User: A tryptophan near the N terminus of Erysiphe profilin, an actin-binding protein, sits in a largely helical site facing a 65-residue minibinder.

The target sequence is: MSWQRALLGSGHVDLATIVGFEDQAIWASSKGFVPSADEIKEIISGLKQTNLDKLRVDGLYIAGERYVLTKSEDRTLIVRKGKEGVVIVKSKKAILIAHYNESMLATNCSFIVEGLADYLEKQGY

The starting binder is: PSEASLEIRVAIFIKLLLFIRAKKNGGSPEEVKAMLESILEEVEETGDPEAEAEFKKIIKELAEQ

Predicted structure:
């Protein structure tokens, strides 16, 4: 699966994981950026907007690191830890989980990830 | 499209997103032109007529804006 590497090549994503939405299987991941099964369930609950109050209080854990919810809209979650963060976008069949570091911007990361998710949806994914 | 064809198209599409972002953010005309030329070279190197038609259509639509 080269979608994860293509996201990294954008210059706005430094770690990425791609998860199948229906089976919650990891299709691809960056080393050291592998969400646990429980973390993936929390991500999906957040994308369905079924646990937002809990997420706002407890934070969202991704690969063992705690992030604070800053945006939940439609099919997108944006979470932050200081100057870095994670943009999570759902397409029809995939969940794109993209981390940006302190030299990157959330708005650039979300533009790339949301654009890819929209393209994948038009391709049936 | 096949899995391999989709992977190639995803890579090219991300470069198109970077082009759109750079153009919108007022990137230098020379830098933006170089990005587009690189995208077109990569599209042609695929040897995939369907991918070539798809991306040339997207690029034409962007140019009409």
């Amino acid at each position: 699966m080269s979608w994860q590497r293509a996201l990294l090549g954008s210059g706005h994503v430094d770690l990425a994981t791609i998860v199948g939405f229906e089976d919650q299987a990891i299709w691809a991941s960056s080393k050291g950026f592998v969400p646990s099964a429980d973390e993936i369930k929390e991500i999906i609950s957040g994308l369905k907007q079924t646990n937002l109050d809990k997420l706002r209080v407890d934070g969202l854990y991704i690969a063992g690191e705690r992030y604070v919810l800053t945006k939940s809209e439609d099919r997108t979650l944006i979470v932050r830890k200081g100057k870095e963060g994670v943009v999570i976008v759902k397409s029809k069949k995939a969940i794109l989980i993209a981390h940006y570091n302190e030299s990157m911007l959330a708005t650039n990361c979300s533009f790339i990830v949301e654009g890819l998710a929209d393209y994948l949806e038009k391709q049936g994914y | 499209p096949s899995e391999a064809s989709l992977e190639i198209r995803v890579a090219i599409f991300i470069k198109l997103l970077l082009f759109i972002r750079a153009k919108k953010n007022g990137g230098s005309p020379e830098e933006v032109k170089a990005m587009l030329e690189s995208i077109l070279e990569e599209v042609e190197e695929t040897g995939d007529p369907e991918a070539e038609a798809e991306f040339k259509k997207i690029i034409k639509e962007l140019a009409e804006q």

How do they meet?

Reply: The binder's first helix runs from profilin's Trp3 across Leu116 and Tyr119 to Phe111 and Ile112. Structures and outcomes alike are computed, so every verdict comes from a model rather than an experiment. Each design makes replacements in the template, the best binder so far.

User: Does Leu18Phe undermine what the template does well?

Reply: Yes, predicted binding falls sharply. Leu18 rests against profilin's Ser10 and Ile112. The ring keeps Ser10 but trades Ile112 for His12, probably sacrificing useful hydrophobic packing.

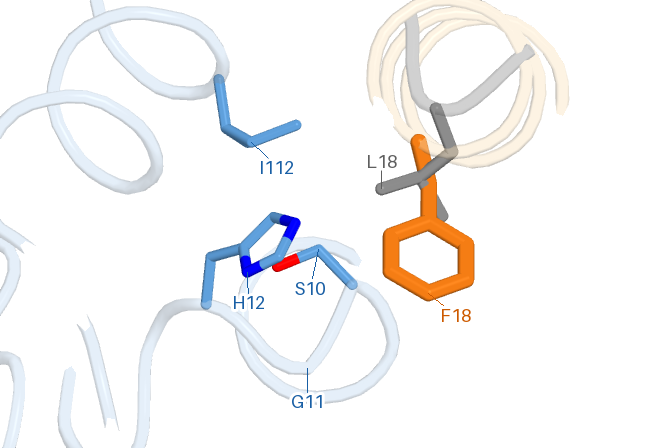
Leu18Phe near profilin's Ser10, His12 and Ile112, with the old side chain gray, the new one orange and target residues blue. Dashes in these pictures mark polar contacts in a single prediction; some don't hold up in repeat predictions, and the text doesn't count them.

User: Would Pro1Lys/Leu18Thr/Glu54Leu be worth keeping?

Reply: No, modelled binding declines. The smaller Thr18 keeps profilin's Ser10 but loses Ile112, Leu54 cannot make glutamate's hydrogen bonds to Tyr119 and Gln123, and Lys1 drops proline's faint contact with Gln123. Their separate effects are unknown.

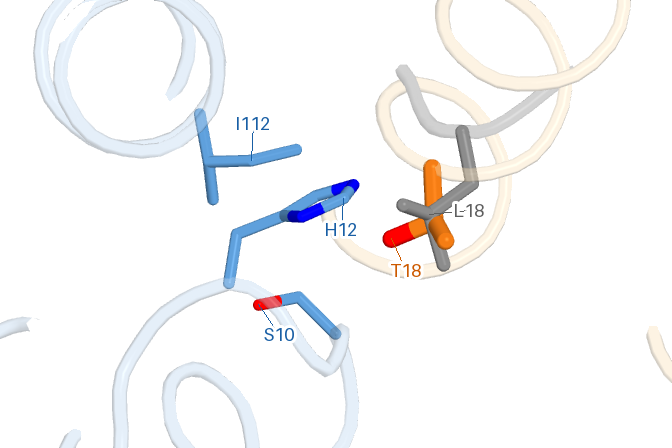
Leu18Thr beside profilin's Ser10, His12 and Ile112.

User: Is Leu6Tyr likely to gain or lose affinity?

Reply: It is predicted to lose a great deal. Leu6 nestles among profilin's Trp3, Gln123 and Tyr125. With tyrosine, no reliable binding arrangement emerges, suggesting too little room for the ring.

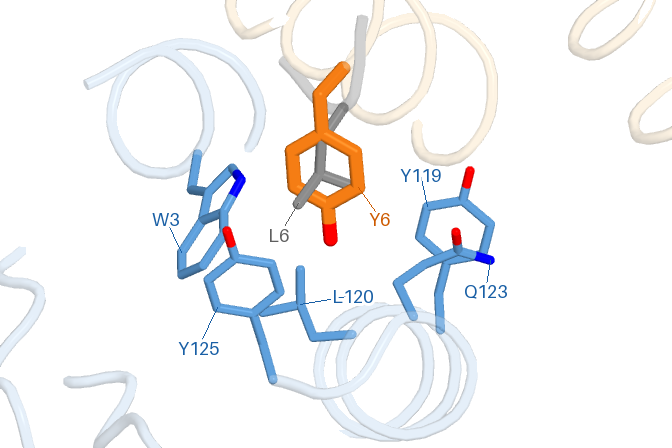
Leu6Tyr among profilin's Trp3, Gln123 and Tyr125.

User: Does Glu3Met/Arg9Leu/Ala11Leu represent an improvement?

Reply: No, it is a large predicted regression, and the binder's placement becomes uncertain. In the template, Arg9 lies against profilin's Tyr119, Ala11 grazes Ala6, and Glu3 has no stable contact. Losing arginine or crowding Ala6 could each contribute.

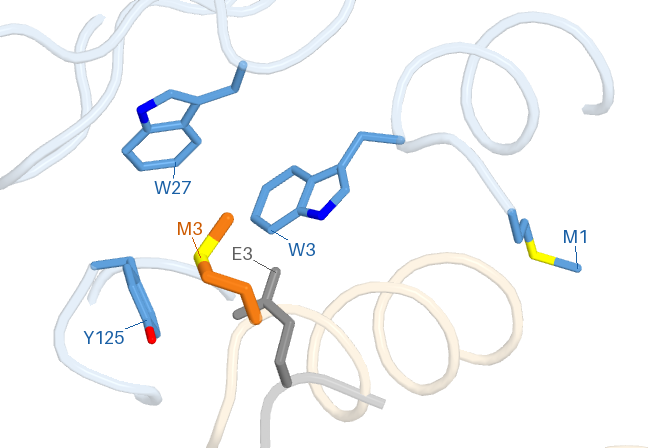
Glu3Met near profilin's Met1 and Trp3.

User: How does Glu7Asp/Phe13Gln/Val32Leu change binding?

Reply: It boosts predicted binding and becomes the template. Glu7 touches profilin's Met1 and hydrogen-bonds to Ser2; the shorter Asp7 bonds to Ser2's backbone and to Trp3. Gln13 lies against Tyr119 as phenylalanine does, and position 32 stays off the interface. Tyr119 also gains the binder's Phe55 as a partner while losing Val10. No single replacement can take the credit.

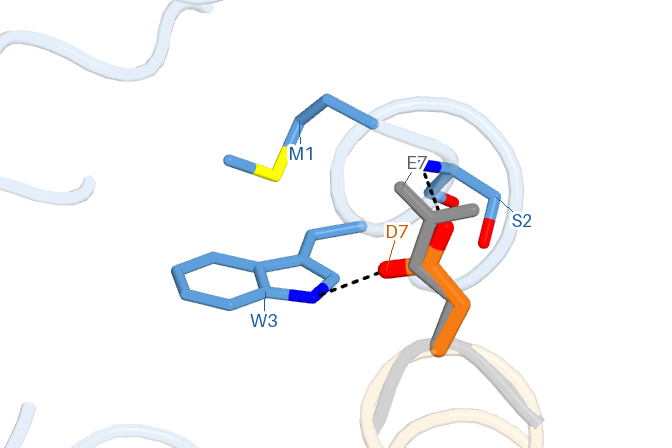
Glu7Asp beside profilin's Met1, Ser2 and Trp3.

User: Does Arg9Tyr/Val10Tyr/Ile14His undermine the template?

Reply: Yes, severely in the prediction, leaving no dependable complex. In this template Arg9 hydrogen-bonds to profilin's Tyr119 and Gln123, Val10 fits against Trp3 and Leu116, and Ile14 meets Ala6, Leu7 and Ser10. Rings may be too bulky for this stretch.

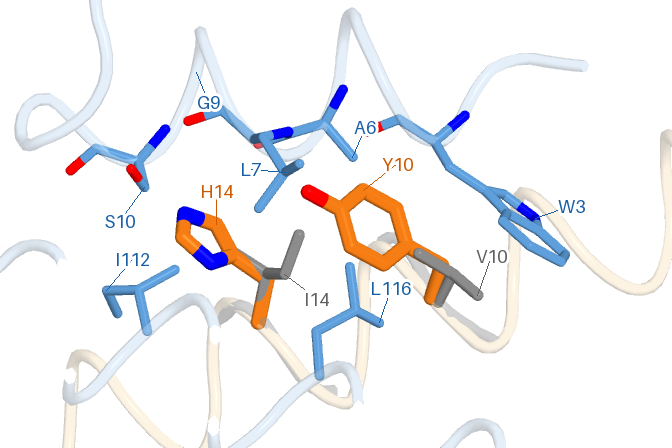
Val10Tyr and Ile14His, laid onto the earlier design's pose, near profilin's Trp3, Ala6, Leu7 and Leu116.

User: Would Lys57Ala be worth adopting?

Reply: Not especially; computed binding barely changes, so the template stays. Neither side chain at this third-helix position steadily touches profilin.

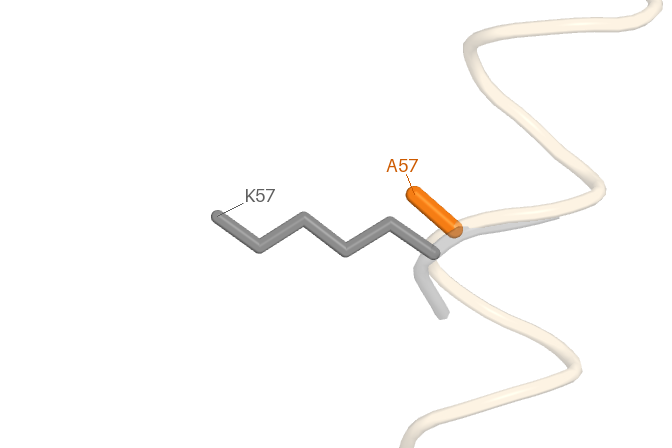
Lys57Ala, with no target residue close enough to draw.

User: Should Ile14Val gain or lose affinity?

Reply: Neither; affinity is expected to hold, and Ile14 stays. The shorter valine keeps profilin's Ala6, gives up Leu7 and Ser10, and picks up Leu116, which may compensate.

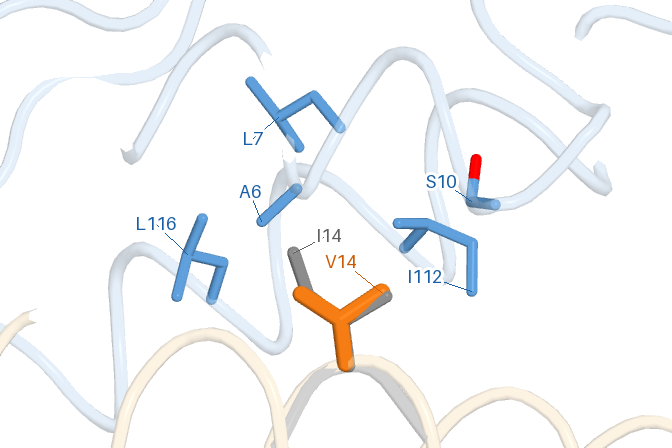
Ile14Val among profilin's Ala6, Leu7, Ser10 and Leu116.

User: Is Phe55Leu an improvement?

Reply: No, it is a predicted regression. Phe55 reaches from the third helix to profilin's Tyr119, while leucine makes no lasting contact. The ring's reach appears useful.

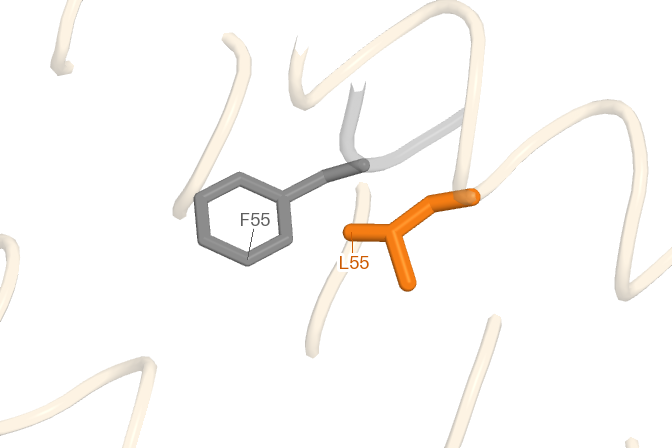
Phe55Leu, with the old binder laid onto the new pose and no target residue close enough to draw.

User: What does Asp7Tyr do to binding?

Reply: It erodes modelled binding. Tyrosine still touches profilin's Ser2 and Trp3 but loses aspartate's hydrogen bonds to them, so packing alone seems a poor substitute.

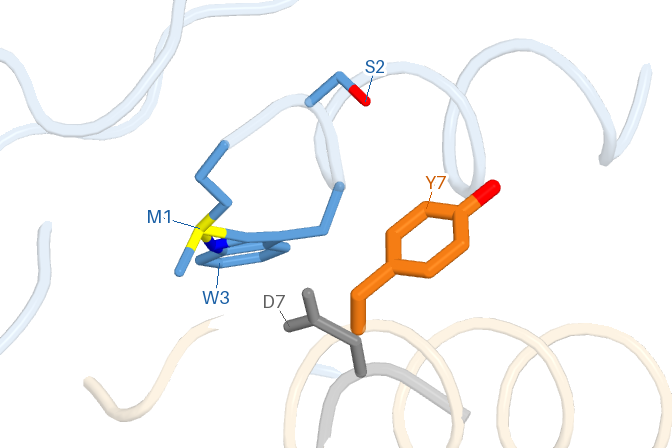
Asp7Tyr beside profilin's Met1, Ser2 and Trp3.

User: Does Leu17Phe undermine the template?

Reply: Yes, predicted binding drops steeply, with no trustworthy placement. Leu17 sits against profilin's Phe111, Ile112 and Gly115. Glycine's lack of a side chain leaves a shallow hollow that plausibly fits leucine but not a rigid ring.

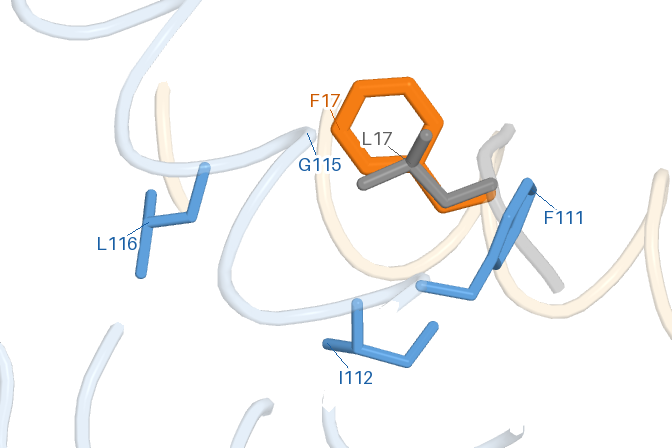
Leu17Phe by profilin's Phe111, Ile112 and Gly115.

User: Would Arg9Ile be worth keeping?

Reply: No, computed binding declines greatly. Isoleucine still touches profilin's Tyr119 but cannot make arginine's hydrogen bonds to it and Gln123. The binder's Leu6, Leu17 and Phe55 also lose contacts, suggesting that arginine helps seat the wider interface.

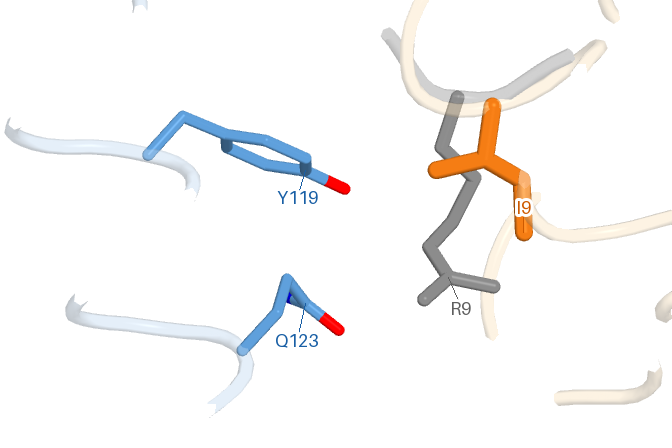
Arg9Ile beside profilin's Tyr119 and Gln123.

User: Is Glu3Asp/Asp7Glu/Arg21Lys likely to gain or lose affinity?

Reply: Neither, by the prediction, so the template stands. Glu7 loses the bond to profilin's Trp3 but bonds to Ser2 and touches Met1. Lys21 preserves arginine's bond to Asn108 and contact with Phe111, and position 3 remains unengaged. Conserving each charge may explain the tolerance.

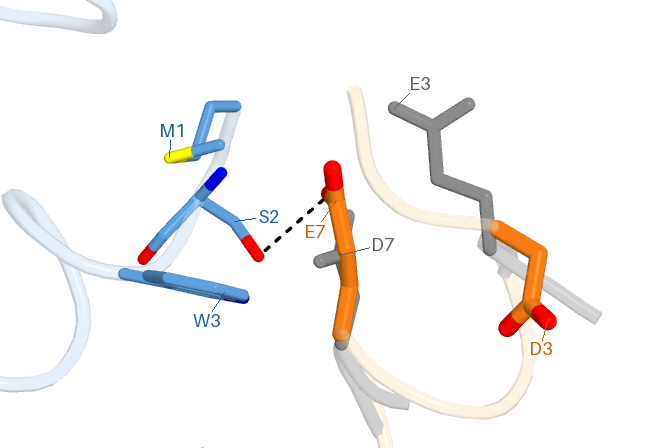
Asp7Glu and Glu3Asp near profilin's Met1, Ser2 and Trp3.

User: Does Leu17Tyr improve binding?

Reply: No, it is a major predicted regression. Leucine's fit against profilin's Phe111, Ile112 and Gly115 gives way to an uncertain complex. As with phenylalanine, ring bulk is a likely cause.

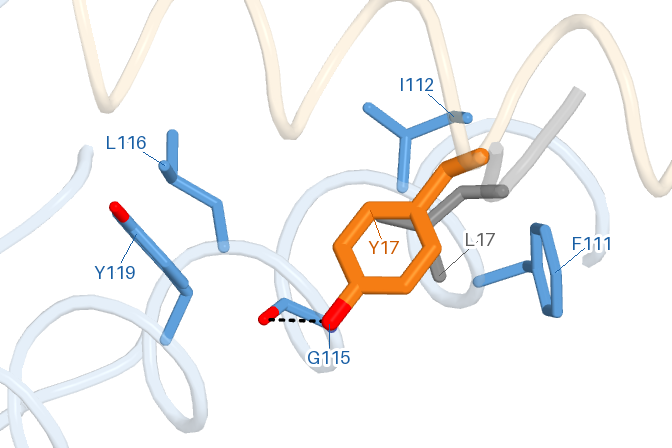
Leu17Tyr by profilin's Phe111, Ile112, Gly115 and Tyr119.

User: How does Glu42Met change binding?

Reply: It boosts computed binding and joins the template. Neither side chain at this second-helix position steadily touches profilin, so contacts do not explain the gain.

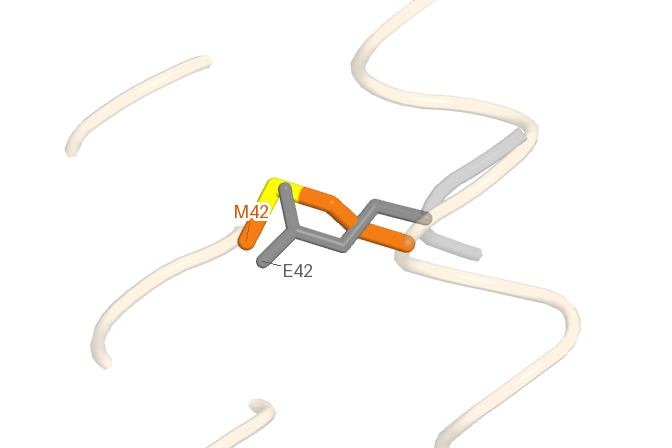
Glu42Met, with no target residue close enough to draw.

User: Does Asp7Val/Arg9Trp/Ile14Thr undermine the template?

Reply: Yes, it is predicted to be far weaker, with no credible docking. It removes the acid bonding to profilin's Trp3 and the arginine bonding to Gln123, and puts a hydroxyl where isoleucine meets Ala6 and Leu7. Any of these could contribute.

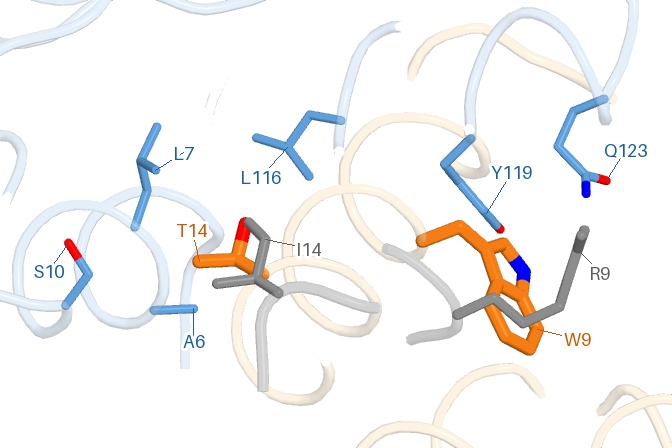
Ile14Thr and Arg9Trp near profilin's Ala6, Leu7, Tyr119 and Gln123.

User: Would Arg9Ile/Leu17Lys/Arg21Met be worth adopting?

Reply: No, modelled binding falls heavily and the binder's position is unresolved. Arg9Ile is already costly alone. Lys17 also brings charge to profilin's hydrophobic Phe111 and Ile112, while Met21 cannot reproduce arginine's bonds to Asn108 and the Thr107 backbone.

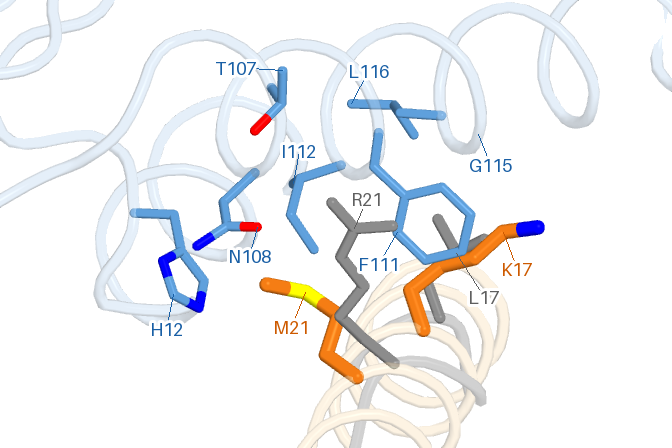
Arg21Met and Leu17Lys near profilin's Thr107, Asn108, Phe111 and Ile112.

User: Should Val10Asn gain or lose affinity?

Reply: A large loss is expected, with no convincing bound arrangement. Valine tucks against profilin's Trp3 and Leu116, where a similarly sized amide would probably be buried without hydrogen-bond partners.

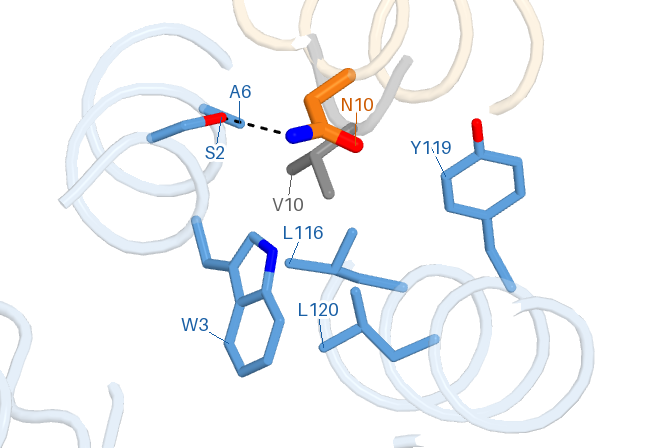
Val10Asn among profilin's Trp3, Leu116 and Tyr119.

User: Which design comes out best?

Reply: The one carrying Glu7Asp/Phe13Gln/Val32Leu/Glu42Met, which has a confidently modelled interface and is predicted to bind better than the start.

Its sequence is: PSEASLDIRVAIQIKLLLFIRAKKNGGSPEELKAMLESILEMVEETGDPEAEAEFKKIIKELAEQ

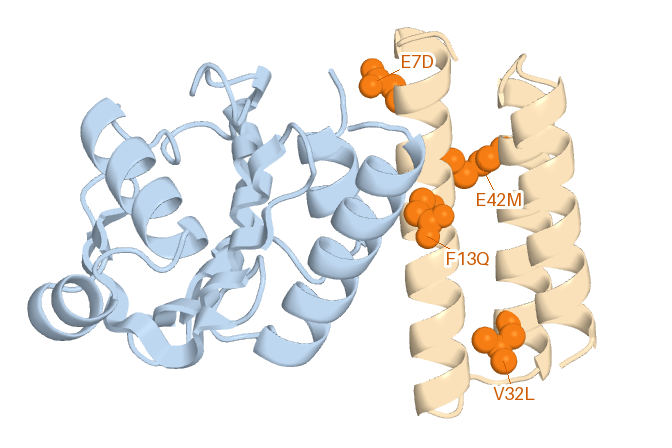
The final complex, with profilin pale blue, the binder pale orange and side chains differing from the start as orange spheres.

User: What does this target want from a binder?

Reply: The predictions favor a helix with aliphatic side chains along its contact face: Leu6 against profilin's Trp3 and Tyr125, Val10 against Trp3 and Leu116, isoleucine or valine at 14 by Ala6, Leu17 over Gly115, and Leu18 against Ile112.

Around that core, they favor an acid at binder position 7 for profilin's N terminus, Arg9 for Tyr119 and Gln123, and arginine or perhaps lysine at 21 for Asn108. The binder's Phe55 supplies a useful ring against Tyr119.

They disfavor rings at binder positions 6, 7, 17 and 18, a polar amide at 10, and trading Arg9 for a hydrophobic side chain.